# A helical minibinder against a bacterial SCP2 domain

The starting design was a 65-residue minibinder that laid two helices against a largely helical patch of a bacterial SCP2 domain-containing protein.

Target sequence: MAVDIQKLFNEEVPSKIAKNPDGAKAIGGKYQFDITGEGGGQWFLDLNAASAQAGNPGGADVTITISSTDFQKLYENPQANGMQLYFAGKLKFVGNQMLAMKLNKLFEL

Starting binder: MEEEEEEGDEEERRRLRRIMDAIADIGFLVILYYGELGDEERARRILRRLRRMYQRILRMYERLQ

Co-folded model of the target and the binder:
């Protein structure tokens, strides 16, 4: 079943951060998500401040770019699909790539 | 005759997929190990080589589609 990217970033991620702000701060970093295509959008997560917002305010440590279709594959199984999407050029990182590896922890809890 | 070649292509496609999966698994381990050790330069160098290998195999895989 496809994930609702709008609901995920506008509702679920902020709720997870609000329920565990210390967990978010332990992950840390500033993340810009640029999800292209139908159902996509832009979101900025400041895990140091335990905050999330729509848009692109600037200042991210890493910018993550992926199409909405490929994001569905990433969300379904981040470990199995993440590296393959990256190697295929479908998942792109600009900035601190090692910070991007920490985001699996956010979606796990 | 044509079905036999399609089955051969399907078997080769599966083989190429398994190779791509293995390369991706190695890539994940490189990030895990060198990320913990703080050796980002070595990690980037190895990942770049793995990416080239992956993309070569991917092009072969796509030609069988």
């Amino acid at each position: 079943m496809a994930v609702d990217i709008q609901k995920l970033f506008n509702e679920e991620v902020p709720s997870k951060i609000a329920k565990n702000p210390d967990g978010a701060k332990a992950i840390g970093g500033k993340y810009q998500f640029d999800i292209t295509g139908e159902g996509g959008g832009q979101w900025f997560l400041d895990l140091n401040a335990a905050s999330a917002q729509a848009g692109n305010p600037g200042g991210a440590d890493v910018t993550i770019t992926i199409s909405s279709t490929d994001f569905q594959k990433l969300y379904e199984n981040p470990q199995a699909n993440g590296m393959q999407l990256y190697f295929a050029g479908k998942l792109k990182f600009v900035g601190n790539q090692m910070l991007a590896m920490k985001l699996n922890k956010l979606f796990e809890l | 005759m044509e079905e036999e070649e399609e089955e051969g292509d399907e078997e080769e496609r599966r083989r190429l997929r398994r190779i791509m999966d293995a390369i991706a698994d190695i890539g994940f381990l490189v990030i895990l190990y060198y990320g913990e050790l703080g050796d980002e330069e070595r990690a980037r160098r190895i990942l770049r080589r793995l990416r080239r290998m992956y993309q070569r195999i991917l092009r072969m895989y796509e030609r069988l589609q």

From the binder's first helix, Asp21 hydrogen-bonded to target Gln84, Ile23 met Phe87, Ala24 lay against Met83 and Gln84, and Ile31 touched Met83, Met98 and Met101. From the second, Leu47, Leu50, Arg51 and Tyr54 gathered around target Phe87, whose backbone hydrogen-bonded to Gln55. Binder Glu40 reached Met98, and Leu58 reached Ala88. Throughout, residues numbered above 65 belong to the target.

All structures and binding effects described here were computed, not measured. Each candidate was made from, and compared with, the best design so far, called the template.

## Met20 to Ser and Gln55 to Asn

This candidate was far inferior by the score, and could not be placed reliably on the target. Met20 had only grazed target Gln84, while Gln55 had hydrogen-bonded to the Phe87 backbone. Asparagine keeps the amide but is one carbon shorter, so it may have fallen short, although the serine could also have contributed.

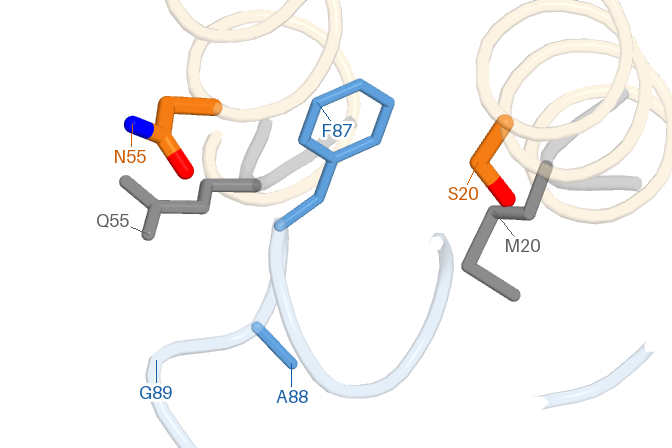
Gln55 to Asn and Met20 to Ser, shown with target Phe87, Ala88 and Gly89; old side chains are gray, new ones orange and target residues blue. Only one of the repeated predictions is pictured each time, with dashes for its possible hydrogen bonds; only those that persist from model to model count as bonds in the text.

## Phe28 to Tyr and Glu40 to Asp

Predicted binding was improved. Phe28 had brushed target Gln79 and Met83, whereas tyrosine rested properly against Gln79, perhaps because its hydroxyl suited that polar neighbor. The shorter Asp40 kept the contact with Met98. Neither mutation could be credited alone, and both entered the template.

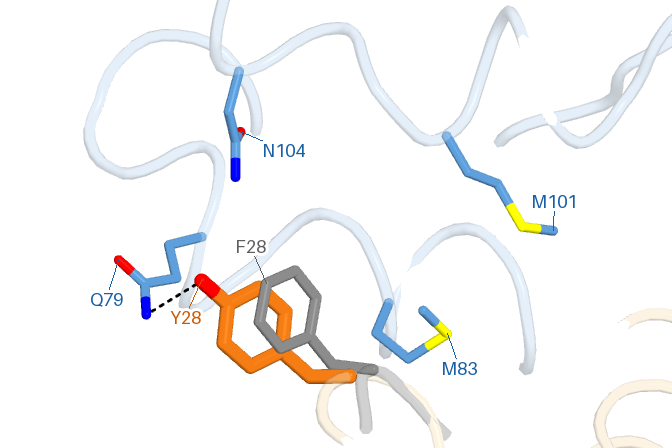
Phe28 to Tyr, with target Gln79, Met83, Met101 and Asn104.

## Gly27 to Asp and Asp40 to His

The modelled interface deteriorated sharply, leaving no dependable binding arrangement. Gly27 had lain close to target Met83 and Phe87, where a carboxylate would plausibly be both crowded and poorly solvated. Histidine also put a ring where Asp40 had met Met98, so the cause remained uncertain.

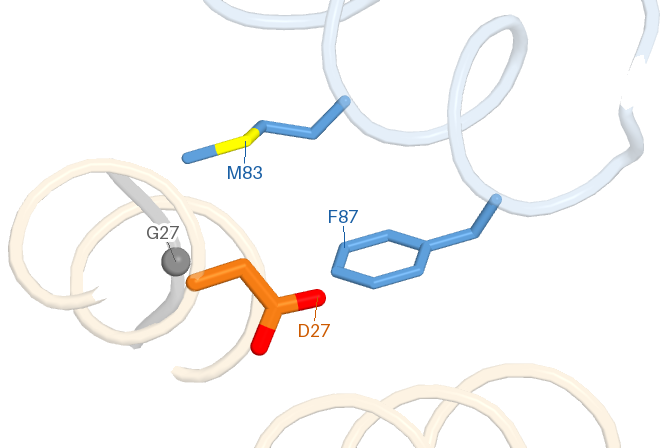
Gly27 to Asp, with target Met83 and Phe87.

## Leu58 to Phe

This single mutation was computed to be unfavorable. Leucine had rested against target Ala88, but phenylalanine found no lasting contact. Both are hydrophobic, so shape probably mattered: a branched side chain seemed to fit this small methyl group better than a flat ring did.

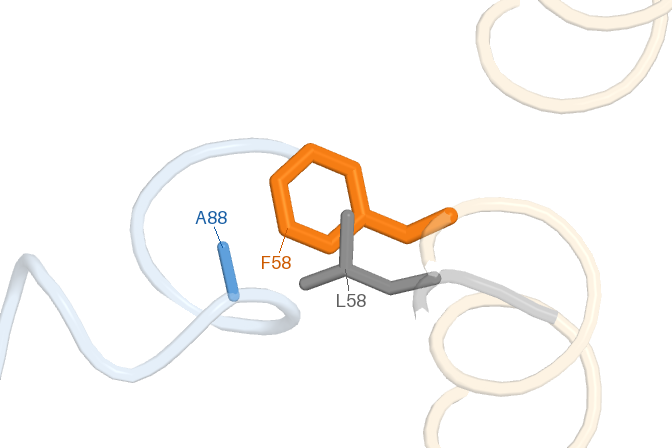
Leu58 to Phe, with target Ala88.

## Ala24 to Glu and Gln55 to Arg

The candidate was expected to be a weaker binder. Glu24 kept alanine's contacts with target Met83 and Gln84, but binder Asp21 lost its hydrogen bond to Gln84, possibly disturbed by the new charge nearby. Arg55 gave up the bond to the Phe87 backbone and merely skimmed Phe87, Ala88 and Gly89. Either loss could have mattered.

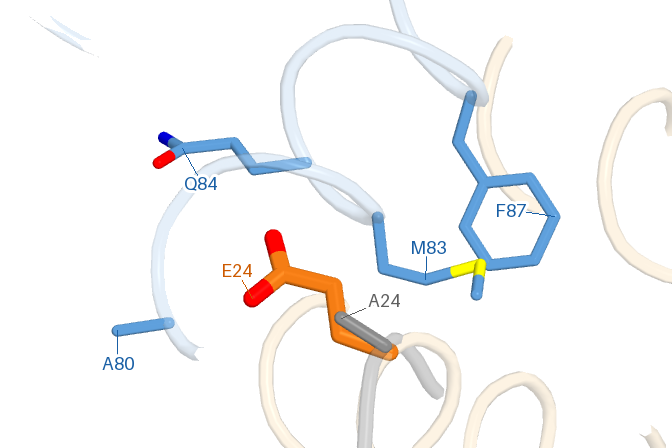
Ala24 to Glu, with target Ala80, Met83, Gln84 and Phe87.

## Leu50 to Ala and Arg51 to Asn

Predicted binding was greatly reduced, and the binder's position became uncertain. Both original side chains had leaned against target Phe87. Shortening them together probably removed much of the cover around that aromatic ring.

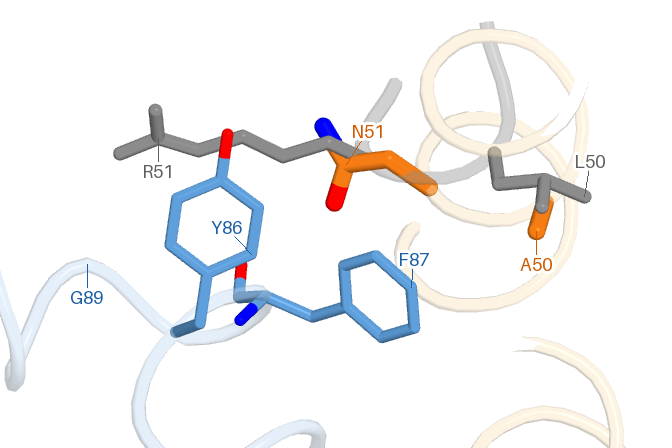
Arg51 to Asn and Leu50 to Ala, with target Tyr86, Phe87 and Gly89.

## Ala24 to Gly and Arg51 to Gln

This pair was superior by the score. Gln51 retained arginine's contact with target Phe87 and added hydrogen bonds to the backbones of Tyr86 and Phe87. Gly24 touched Met83, Gln84 and Phe87 only lightly, while binder Tyr54 gained a hydrogen bond to Gln84. The glutamine's amide apparently suited the exposed backbone, and glycine may have allowed a closer approach. Both mutations were carried forward, their separate contributions unknown.

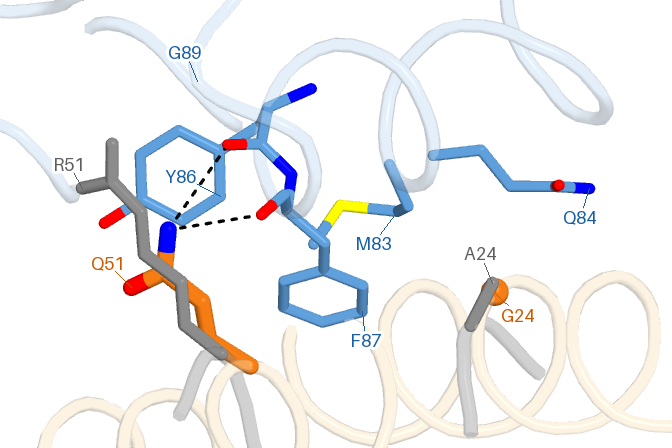
Arg51 to Gln and Ala24 to Gly, with target Met83, Gln84, Tyr86, Phe87 and Gly89.

## Ile23 to Thr and Gln55 to Ala

These mutations were computed to be strongly unfavorable. The smaller, more polar Thr23 hardly reached target Phe87, and Ala55, lacking an amide, kept no consistent contact. Binder Gln51 also lost its bond to the Tyr86 backbone, and Tyr54 its contact with Ala88, suggesting that this whole region had loosened.

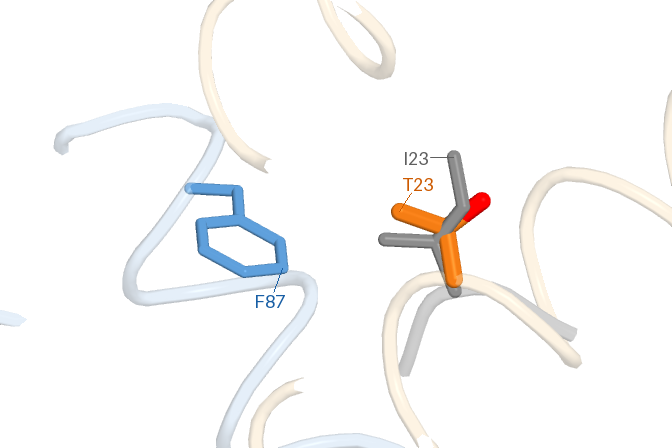
Ile23 to Thr, with target Phe87.

## Ile23 to Arg and Tyr28 to Phe

The candidate was expected to be a much weaker binder, and no trustworthy complex emerged. Arginine put a long, charged side chain where isoleucine had met target Phe87. Position 28, beside Gln79, simply returned to its starting residue, making the arginine the likelier cause.

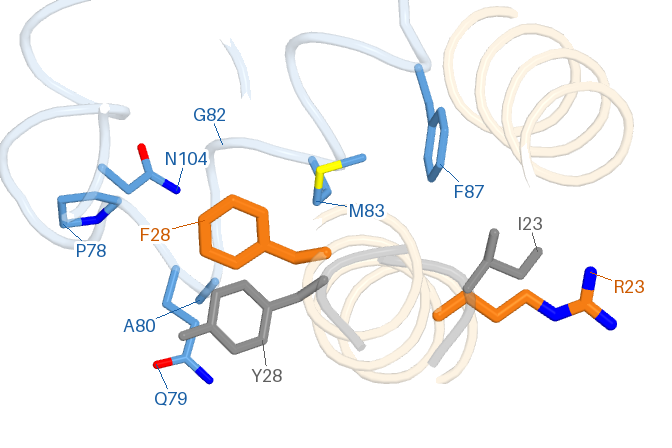
Tyr28 to Phe and Ile23 to Arg, laid onto the earlier design's pose, with target residues including Gln79, Met83 and Phe87.

## Asp21 to Thr and Tyr28 to Trp

Predicted binding was essentially unchanged. Thr21 lost aspartate's hydrogen bond to target Gln84. Trp28 kept the Gln79 contact, hydrogen-bonded to its backbone and spread across Gly82, Met83 and Met101. Gain and loss may have cancelled, or neither may have mattered much. The template kept Asp21 and Tyr28.

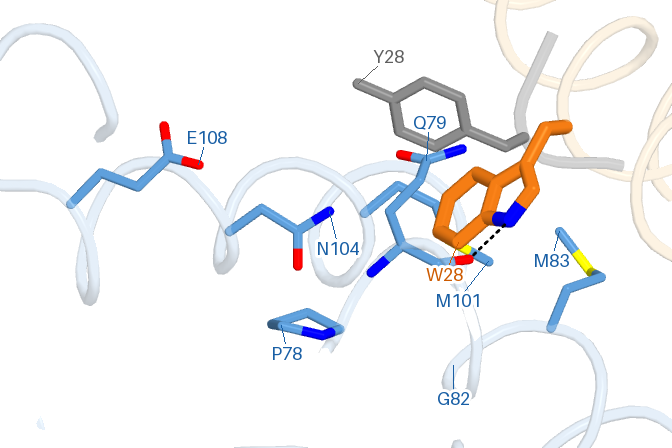
Tyr28 to Trp, with target residues including Gln79, Gly82, Met83 and Met101.

## Ile31 to Val

The modelled interface improved with this mutation alone. Isoleucine had contacted target Met83 and Met101, whereas valine, one carbon smaller, contacted only Met101. The contacts did not explain the gain, though relief of crowding was one possibility. Val31 joined the template.

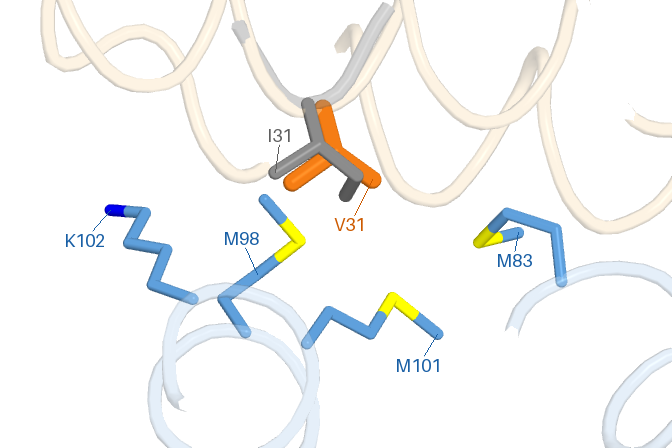
Ile31 to Val, with target Met83, Met98, Met101 and Lys102.

## Gly24 to Val and Asp40 to Tyr

This candidate was inferior by the score. Val24 pressed more fully against target Met83, Gln84 and Phe87, and Tyr40 reached Met101 as well as Met98. Binder Tyr28 also gained contact with Met83 and hydrogen bonds to the Gln79 and Met83 backbones. However, Asp21 lost its bond to Gln84, Gln51 its bond to the Phe87 backbone, and Ala43 its contact with Met98. The added bulk seemed to have shifted the binder, trading established interactions for less useful ones.

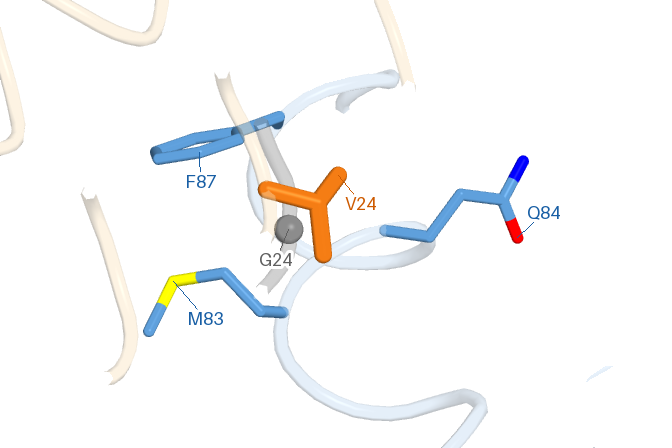
Gly24 to Val, with target Met83, Gln84 and Phe87.

## Met20 to Leu and Tyr28 to Phe

The pair was computed to be roughly neutral, and was not kept. Leu20 grazed target Gln84 as methionine had, and Phe28 rested against Gln79 like tyrosine. The hydroxyl therefore looked dispensable here, which strengthened the suspicion that Arg23 had caused the earlier large decline.

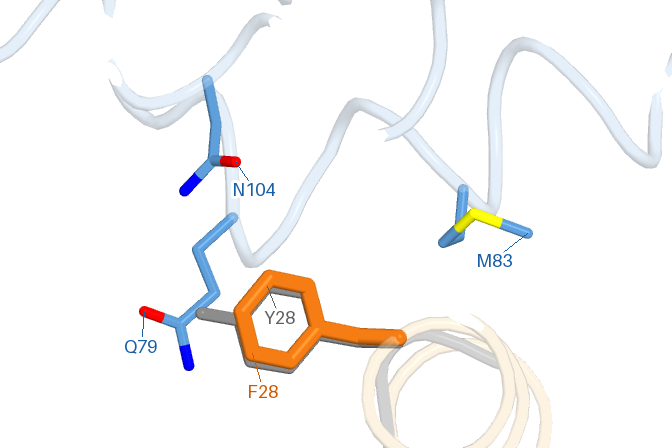
Tyr28 to Phe, with target Gln79, Met83 and Asn104.

## Arg17 to Gln and Gln51 to Asp

Predicted binding was severely reduced, with no reliable placement. In the template, Arg17 had hydrogen-bonded to target Gln84, and Gln51 to the Tyr86 and Phe87 backbones. Aspartate is shorter than glutamine and cannot donate a side-chain hydrogen bond to a backbone carbonyl. That offered one explanation, and the loss of arginine's reach another.

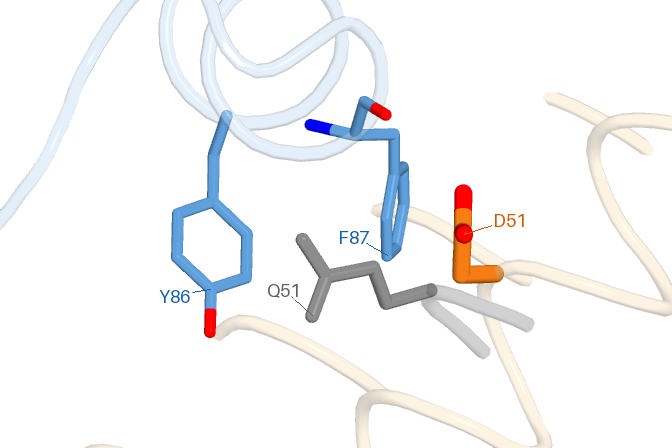
Gln51 to Asp, with target Tyr86 and Phe87.

## Asp21 to Thr and Tyr54 to Ala

Here the modelled interface deteriorated so far that no convincing arrangement remained. Asp21 and Tyr54 had both hydrogen-bonded to target Gln84, and the tyrosine had also lain across Gln84, Phe87 and Ala88. Since Thr21 had been tolerated alongside Trp28, removal of the tyrosine was probably the larger injury.

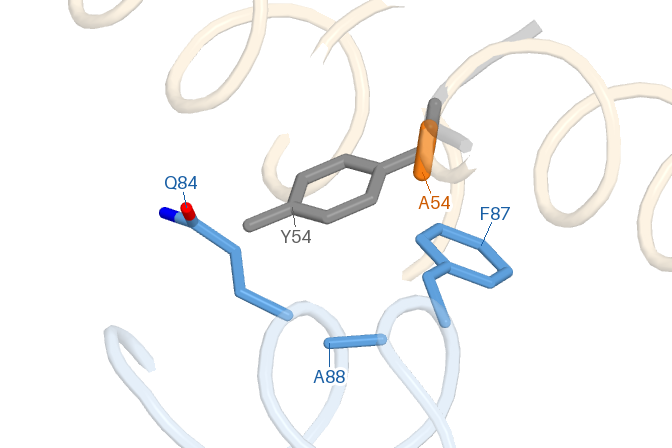
Tyr54 to Ala, laid onto the earlier design's pose, with target Gln84, Phe87 and Ala88.

## Gly27 to Tyr and Val31 to Leu

By the score, this candidate was far inferior, and its position on the target was unresolved. Tyrosine added a large ring where glycine had faced target Met83 and Phe87, while leucine enlarged the residue beside Met101. Crowding seemed likely, consistent with the earlier Asp27 candidate, though position 27 was never changed alone.

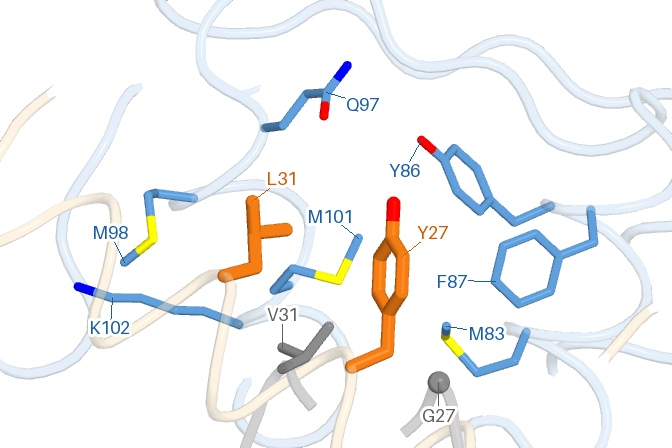
Gly27 to Tyr and Val31 to Leu, with target residues including Met83, Phe87, Met98 and Met101.

## Gly35 to Asp and Arg44 to Met

This candidate was expected to be a stronger binder. Gly35 had scarcely reached target Lys102, whereas aspartate lay against it and formed a salt bridge. Arg44 had only brushed Met98, but methionine settled among Gln97, Met98 and Met101. Charge pairing and a flexible nonpolar side chain each plausibly suited their surroundings, and both mutations were kept.

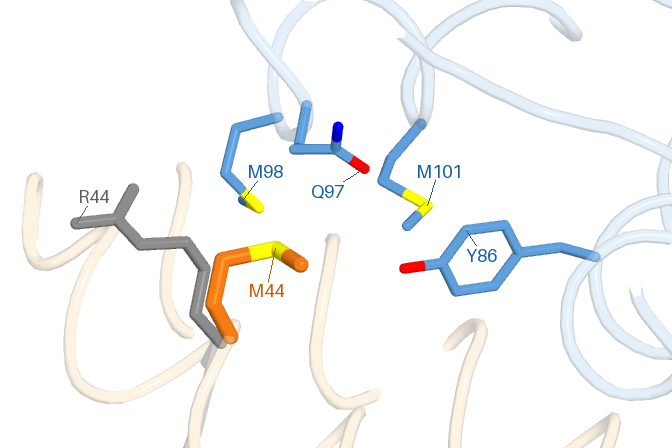
Arg44 to Met, with target Tyr86, Gln97, Met98 and Met101.

## The resulting design

The best design overall carried Ala24 to Gly, Phe28 to Tyr, Ile31 to Val, Gly35 to Asp, Glu40 to Asp, Arg44 to Met and Arg51 to Gln. It was far superior to the start by the score, and its interface was modelled with confidence.

Final binder: MEEEEEEGDEEERRRLRRIMDAIGDIGYLVVLYYDELGDDERAMRILRRLQRMYQRILRMYERLQ

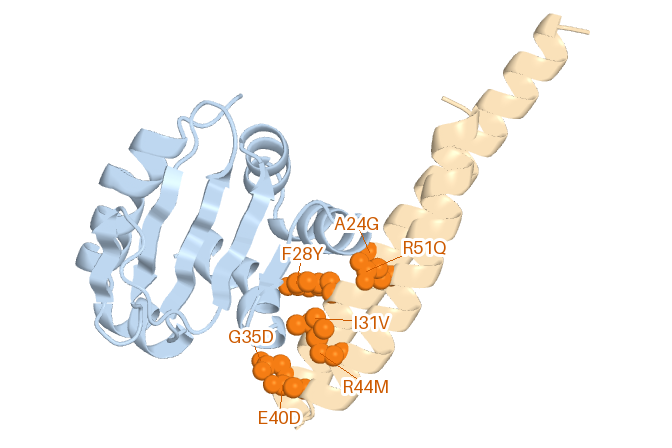
The whole final complex, with the target pale blue, the binder pale orange and side chains that differ from the start as orange spheres.

## What this target wants from a binder

The predictions favored enclosing target Phe87 with binder Ile23, Leu47, Leu50 and Tyr54, with leucine at 58 against Ala88. Glutamines at 51 and 55 supplied hydrogen bonds to the adjoining target backbone, while Arg17, Asp21 and Tyr54 engaged Gln84.

Around target Met98 and Met101, the favored binder residues were Val31, Asp40, Ala43 and Met44, with Asp35 pairing with Lys102. Position 28, beside Gln79, accepted all three aromatic residues tried, and in the final model its tyrosine also hydrogen-bonded to Asn104.

The predictions argued against bulk or charge at binder positions 24 and 27, where glycine was favored, and against polar replacements at 23, phenylalanine at 58 and shortened side chains at 50, 54 or 55. At 51, they favored glutamine over the shorter asparagine and aspartate. Most of these preferences came from paired mutations and remain tentative, but close fit and preserved hydrogen bonds appeared to matter more than added contact.